The target is a transposase from Cytophagales, or possibly one domain of it. The site covered its N-terminal tail and the helices and short loops that follow, with a smaller patch on a helix nearer the C-terminus.

Target sequence: MKRRHWSADEKLSILSEAEKEGITATIRKHGIYSNTFYQWKEKYGTGGKEALSSKHYKVDPEVKRLQKENQQLKQLLAEKELALRIKEELLKKSTVRRQTGL

Starting minibinder, 92 residues: SELMSRIFRRIFSPLSKEELIILLAIAERGQSELLAGHHKLMKKLQGIEGDPPDEPEPENREIADRGNAGILPPVEFYDSIILVAKELIAEQ

Predicted starting complex, target first:
Amino acid sequence: MKRRHWSADEKLSILSEAEKEGITATIRKHGIYSNTFYQWKEKYGTGGKEALSSKHYKVDPEVKRLQKENQQLKQLLAEKELALRIKEELLKKSTVRRQTGL
Amino acid sequence: SELMSRIFRRIFSPLSKEELIILLAIAERGQSELLAGHHKLMKKLQGIEGDPPDEPEPENREIADRGNAGILPPVEFYDSIILVAKELIAEQ
Repeated sequence: MKRRHWSADEKLSILSEAEKEGITATIRKHGIYSNTFYQWKEKYGTGGKEALSSKHYKVDPEVKRLQKENQQLKQLLAEKELALRIKEELLKKSTVRRQTGL
Repeated sequence: SELMSRIFRRIFSPLSKEELIILLAIAERGQSELLAGHHKLMKKLQGIEGDPPDEPEPENREIADRGNAGILPPVEFYDSIILVAKELIAEQ
């Protein structure tokens, strides 16, 4: 059978659908491999819509690096905050269980 | 799945909006890292050095199919967390 081709607009539409419906449901619906979806998402995140349509889209390496560093720092901060919150919540559940289980 | 969504909704519903936003960020990062590792592995197994095609070449189809089937369950696990967190955030 013929291989499927997606335009940049089609790829962006599929990425947007996944934000609302989840990745699994979206890729099953459209018959896309998960690593293909990841590749589209990564290209869009680093180079926008233009990166989805070009075979060799070039992004200013310094801007790309700074964007990546900024994102990594934000995610690290969120990870530390969430880990503390989850630990506190688990501690509350453990304390209540011990008090009621005695 | 619907079962996972019900379980996560029960567990996460006591969380504040701020806590749900943090949960969402962590879950999205975890799902992204999972997919990044899978993508790197699939390139290696298929012998691809540059940008992969949007669909696998015929000689790589079995590898692609098996890899996709293997990664979808944990991706769906993260989907359930992410979608529940988004719903609960929207309700506040």

All structures and outcomes here are computer predictions, and none was measured. Each variant was made from the parent sequence, meaning the best design up to that point, and compared with it. Swaps always refer to the binder.

S32D, in the binder's second helix, ranked higher and was kept. The serine had only grazed target Y38, while the aspartate also came within reach of target K41. Attraction to that lysine may have helped, but the contact was marginal, and the whole pose shifted, with binder E55 losing a backbone hydrogen bond to target R3.

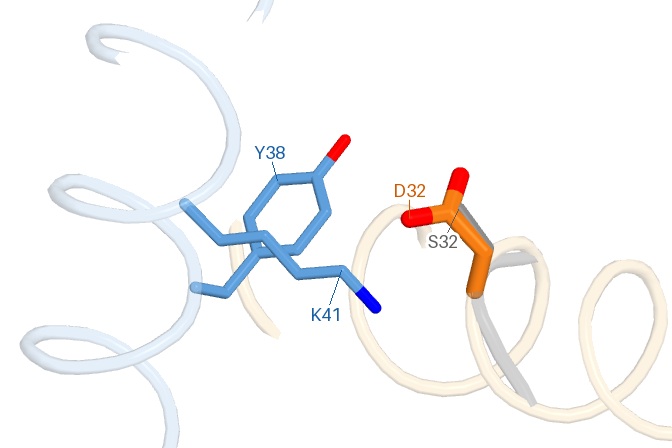
S32D beside target Y38 and K41, with the old side chain in gray, the new one in orange and target residues in blue. The close-ups each come from a single predicted structure, whose polar contacts are dashed; some don't hold up in repeat predictions, and the text doesn't count them.

N68D, in the third helix, was predicted to be advantageous and joined the parent sequence. Like the asparagine, the aspartate lay against target Y33 and hydrogen-bonded to the backbone and side chain of target S34. It added packing against S34, and binder E55 gained a bond to the backbone of target R4. A carboxylate may simply be the stronger hydrogen-bond acceptor here.

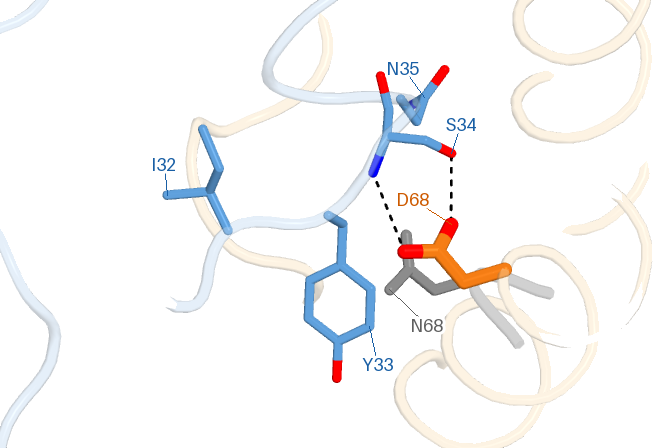
N68D with target I32, Y33, S34 and N35.

H39N, in the second helix, ranked about the same and was not adopted. Both side chains rested on target N35 and Y38, but the asparagine hydrogen-bonded to target Q39 instead of N35 and packed against it too. Binder P52 lost its backbone bond to Q39, so this looked like an even trade.

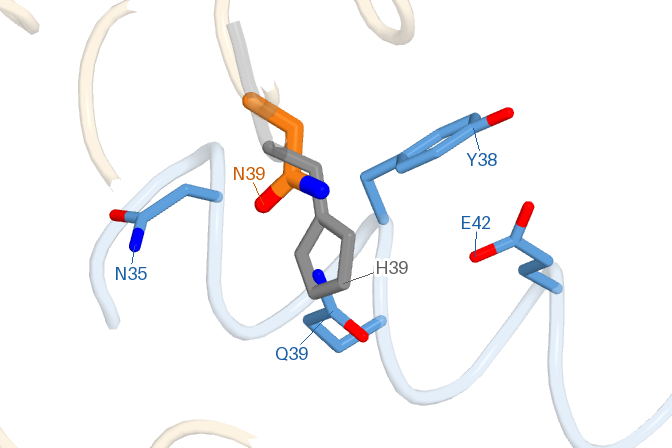
H39N among target N35, Y38, Q39 and E42.

H39N/E76D/Y78F was predicted to be tolerated, leaving the parent sequence unchanged. Binder N39 again bonded to target Q39 while P52 lost its own bond there. In the third helix, the shorter D76 held on to target T24 but gave up the salt bridge to target R28, which suggests that bridge was dispensable. Neither aromatic residue at 78 made lasting contact.

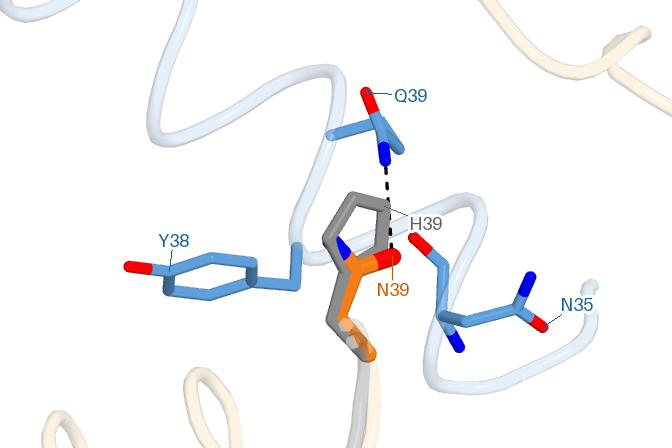
The H39N swap of H39N/E76D/Y78F, with target N35, Y38 and Q39.

I22V/H39N/P74F ranked better, and all three swaps were carried forward. In the second helix, V22 settled against target L82, whereas the parent's isoleucine had no consistent contact. N39 made its bond to target Q39, position 74 in the third helix stayed out of the interface, and binder E76 lost its bridge to target R28. Since H39N alone had been neutral, the gain probably involved one of the other swaps or the combination.

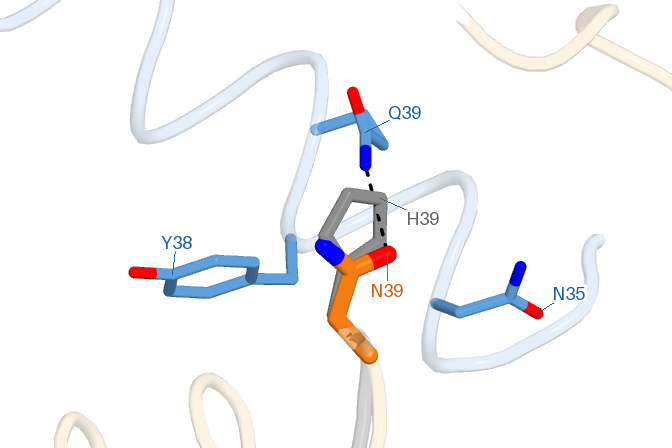
The H39N swap of I22V/H39N/P74F, with target N35, Y38 and Q39.

D32P ranked lower. Proline still brushed target Y38 but lost the aspartate's light contact with target K41. That fits a benefit from negative charge here, although proline also lacks a backbone NH and could have strained the second helix.

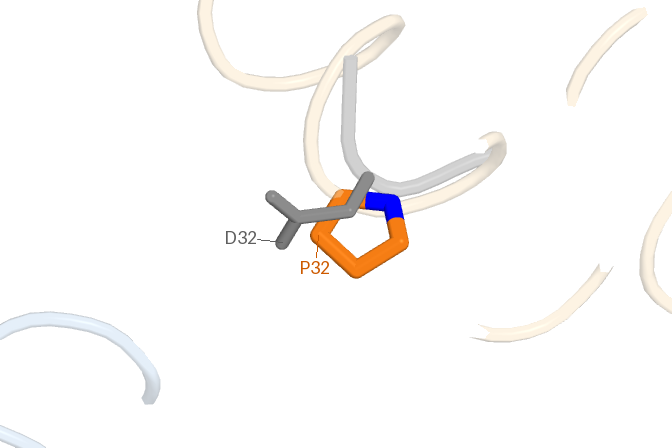
D32P, with no target residue near enough to be drawn.

R29Y/D65N/D68K ranked far worse. Binder Y29 kept the arginine's contact with target Q75 and added Q71, while N65 still hydrogen-bonded to target Y33 but no longer packed on it. K68 reached target I27 and the I32 backbone, abandoning both of the aspartate's bonds to S34. Given the earlier gain from N68D, that charge reversal is a reasonable suspect, but it was not tested alone.

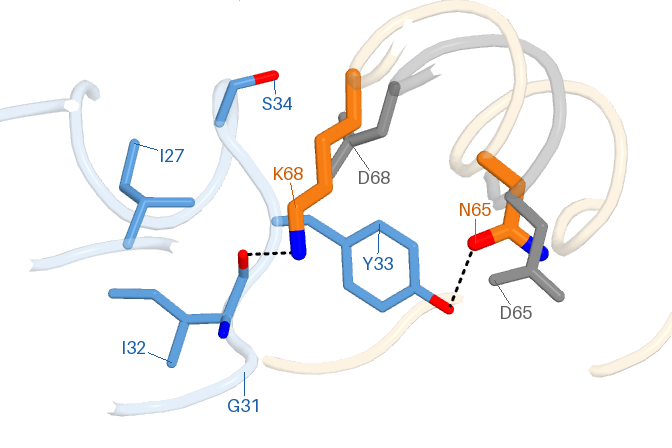
D68K and D65N near target I27, G31, I32, Y33 and S34.

E19D/I71V/D79N was predicted to be severely damaging. Binder position 19 had no stable contact either way, and 71 only skimmed target S34. In the third helix, D79 had hydrogen-bonded to the backbone of target I23 and T24, and the asparagine lost those bonds while keeping the one to the T24 side chain. Binder E76 also lost its backbone bond to T24. Aspartate suits the exposed NH groups at the start of a helix, so losing such a cap is a plausible cause, though the other swaps may have contributed.

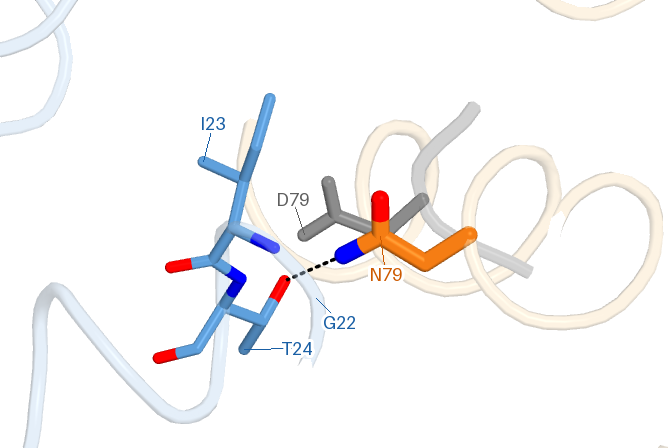
D79N against target G22, I23 and T24.

P14R/A25I/P52E left the ranking essentially unchanged and was not kept. Binder loop position 14 remained without a partner, and I25 made only a glancing new contact with target K74. Loop residue P52 had rested on target Q39, which the glutamate hardly reached. These positions appeared peripheral, unless their effects cancelled.

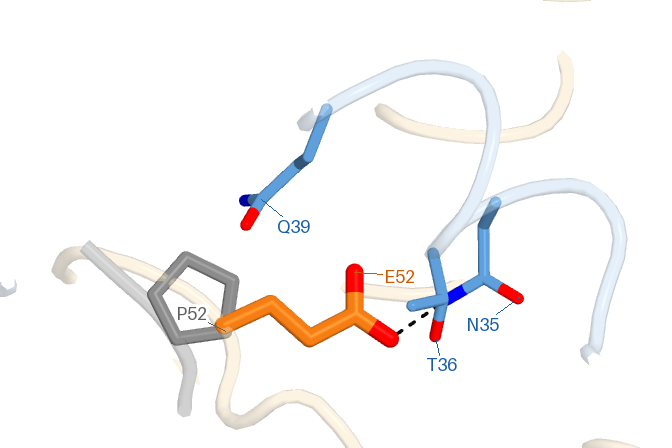
P52E with target N35, T36 and Q39.

A25S/E55R/L83E ranked below the parent sequence. S25 came just within reach of target Q75. In the binder's loop, R55 retained target W6 and the bond to the R4 backbone, but lost the bond to R3 and the packing on R4. E83 gave up the leucine's contacts with target E21 and G22. Both R55 and E83 put a charge near like charges on the target, so either could have hurt.

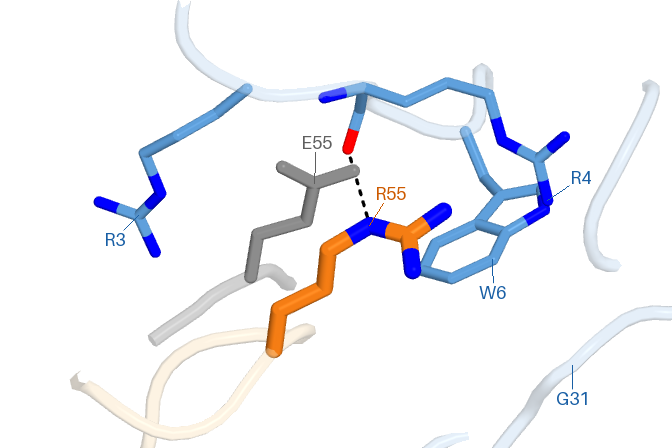
E55R alongside target R3, R4, W6 and G31.

E55D/V75K/E76G ranked much lower. The binder could not be placed reliably, so there were no new contacts to interpret. In the parent, E55 had held the target's tail, V75 had covered target I23, and E76 had sat on target T24. A lysine on a hydrophobic contact and a glycine within a helix are both plausible liabilities.

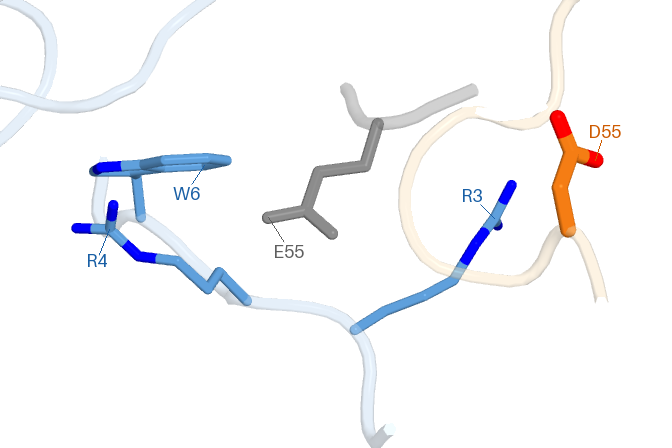
E55D overlaid on the parent's pose, with target R3, R4 and W6.

L35A, a single swap in the second helix, was predicted to be highly damaging. Alanine still touched target Y38, as leucine had, but binder A36 and N39 both came off that ring, and N39 lost its bond to target Q39. New contacts, including a salt bridge from binder D32 to target K41, did not compensate. The leucine's bulk probably seated this stretch of helix on the tyrosine.

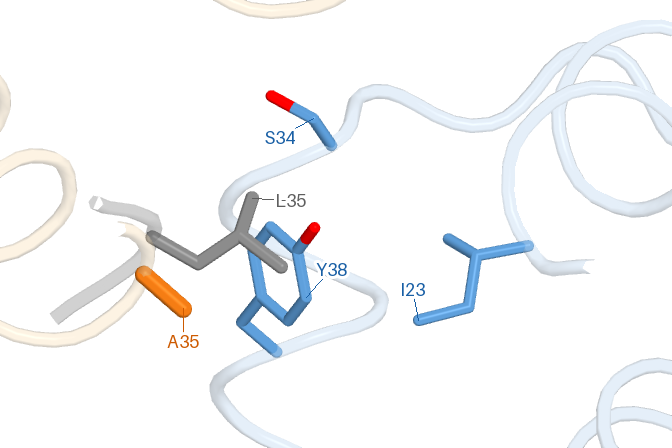
L35A with target I23, S34 and Y38.

R61M, in the third helix, ranked level with the parent sequence, which stayed in place. Arginine had made faint contact with target M1 and Y33, and methionine did so with Y33 alone, as might be expected at the rim of an interface.

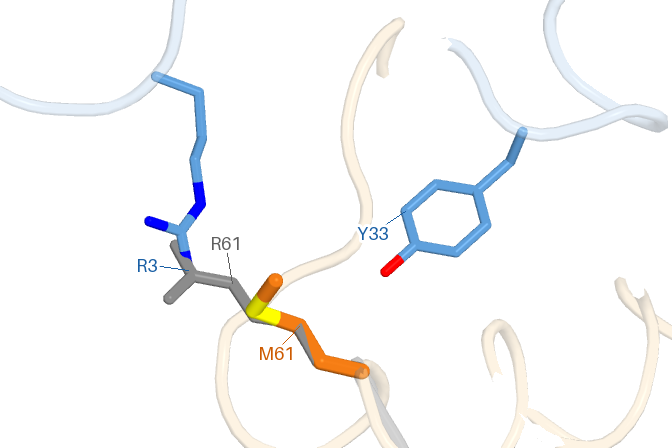
R61M near target R3 and Y33.

E28N made no real difference to the ranking and was set aside. The glutamate, in the second helix, had sat close to target E19, while the asparagine had no regular contact. Removing like charges often helps, but this pair apparently cost little.

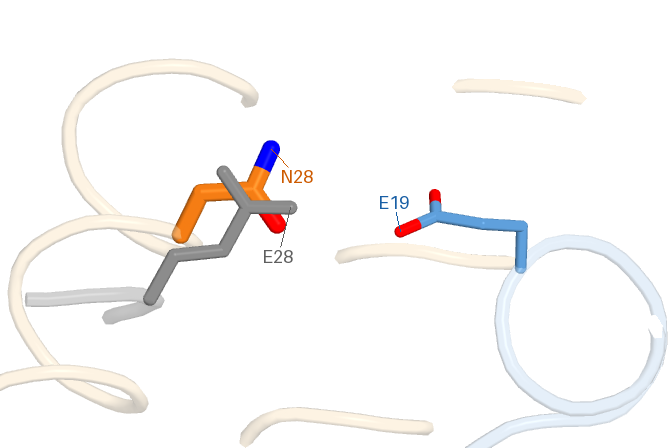
E28N and target E19.

I26L was predicted to be tolerated, without displacing the parent sequence. This second-helix residue went from grazing target E79 to packing against L82, and binder E76 recovered its salt bridge to target R28. The contacts do not explain why these additions brought no gain.

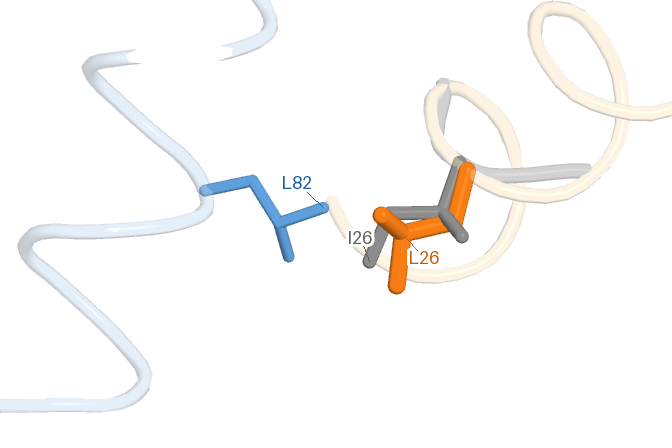
I26L next to target L82.

D54Y, in the binder's loop, ranked worse. The aspartate had nestled against target W6 and W40, with a salt bridge to K11, a hydrogen bond to W40 and a backbone bond to T36. Tyrosine packed against all four and hydrogen-bonded to K11, but lost the three original polar interactions. Neighbouring binder E55 also slipped off target W6. Extra bulk seemed a poor substitute for a small, well-placed charge.

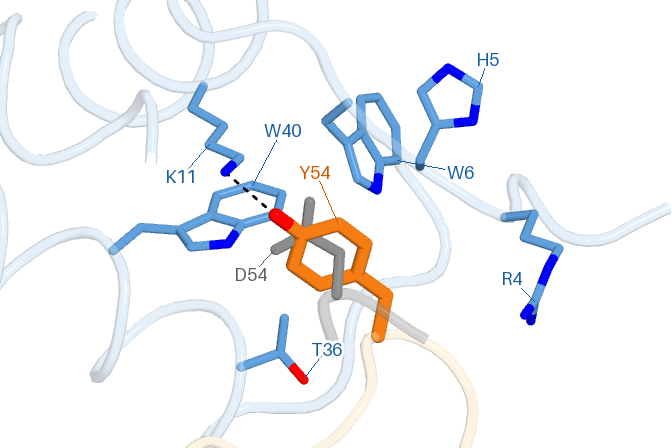
D54Y among target R4, H5, W6, K11, T36 and W40.

E55Q ranked on a par with the parent sequence and was not retained. Glutamine stayed against target W6 but dropped the glutamate's hydrogen bonds to target R3 and R4, suggesting that neither those bonds nor the negative charge was essential.

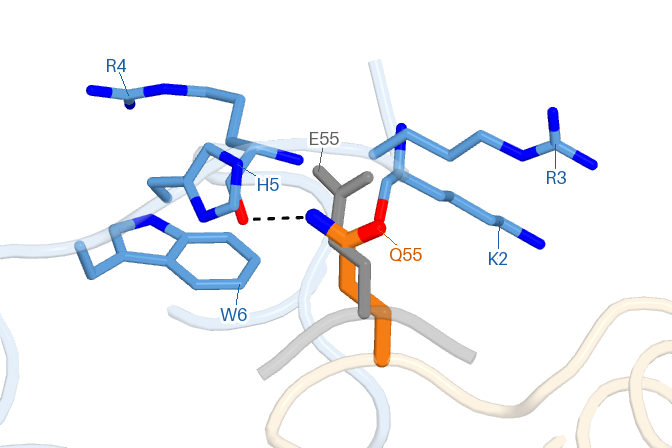
E55Q with target K2, R3, R4, H5 and W6.

The best design overall was S32D/N68D/I22V/H39N/P74F, which ranked far higher than the start and had a confidently predicted interface.

Final sequence: SELMSRIFRRIFSPLSKEELIVLLAIAERGQDELLAGHNKLMKKLQGIEGDPPDEPEPENREIADRGDAGILPFVEFYDSIILVAKELIAEQ

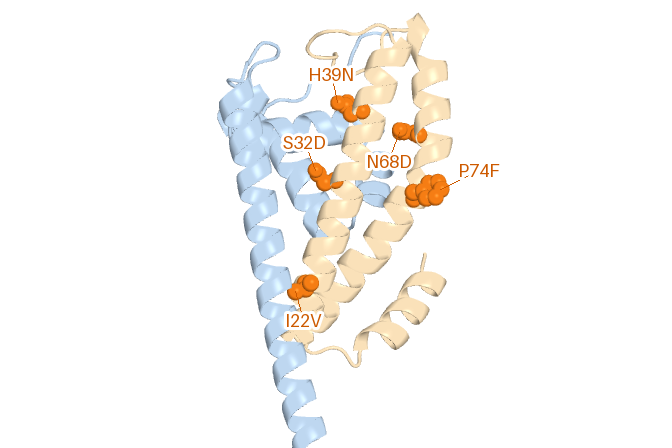
The final complex, with the target in pale blue, the binder in pale orange and side chains that differ from the start as orange spheres.

For this target, the predictions favor a bulky hydrophobic residue at binder position 35, against target Y38, supported by well-placed aspartates. Single swaps back D32 near target K41, D68 at target S34, and D54 by target K11 and W40. Combined swaps point less directly to D79 on the backbone of target I23 and T24, and to nonpolar V75 and L83 over the target's E21 to I23 stretch. Binder V22, N39 and F74 were favored as a set, while positions 26, 28 and 61 each accepted a substitute and 55 accepted glutamine.

The predictions argue against shrinking L35, putting proline at 32 or placing a large aromatic at 54. With less certainty about the individual swaps, they also disfavor positive charge at 55, 68 or 75, glycine at 76, a neutral amide at 79 and an acid at 83.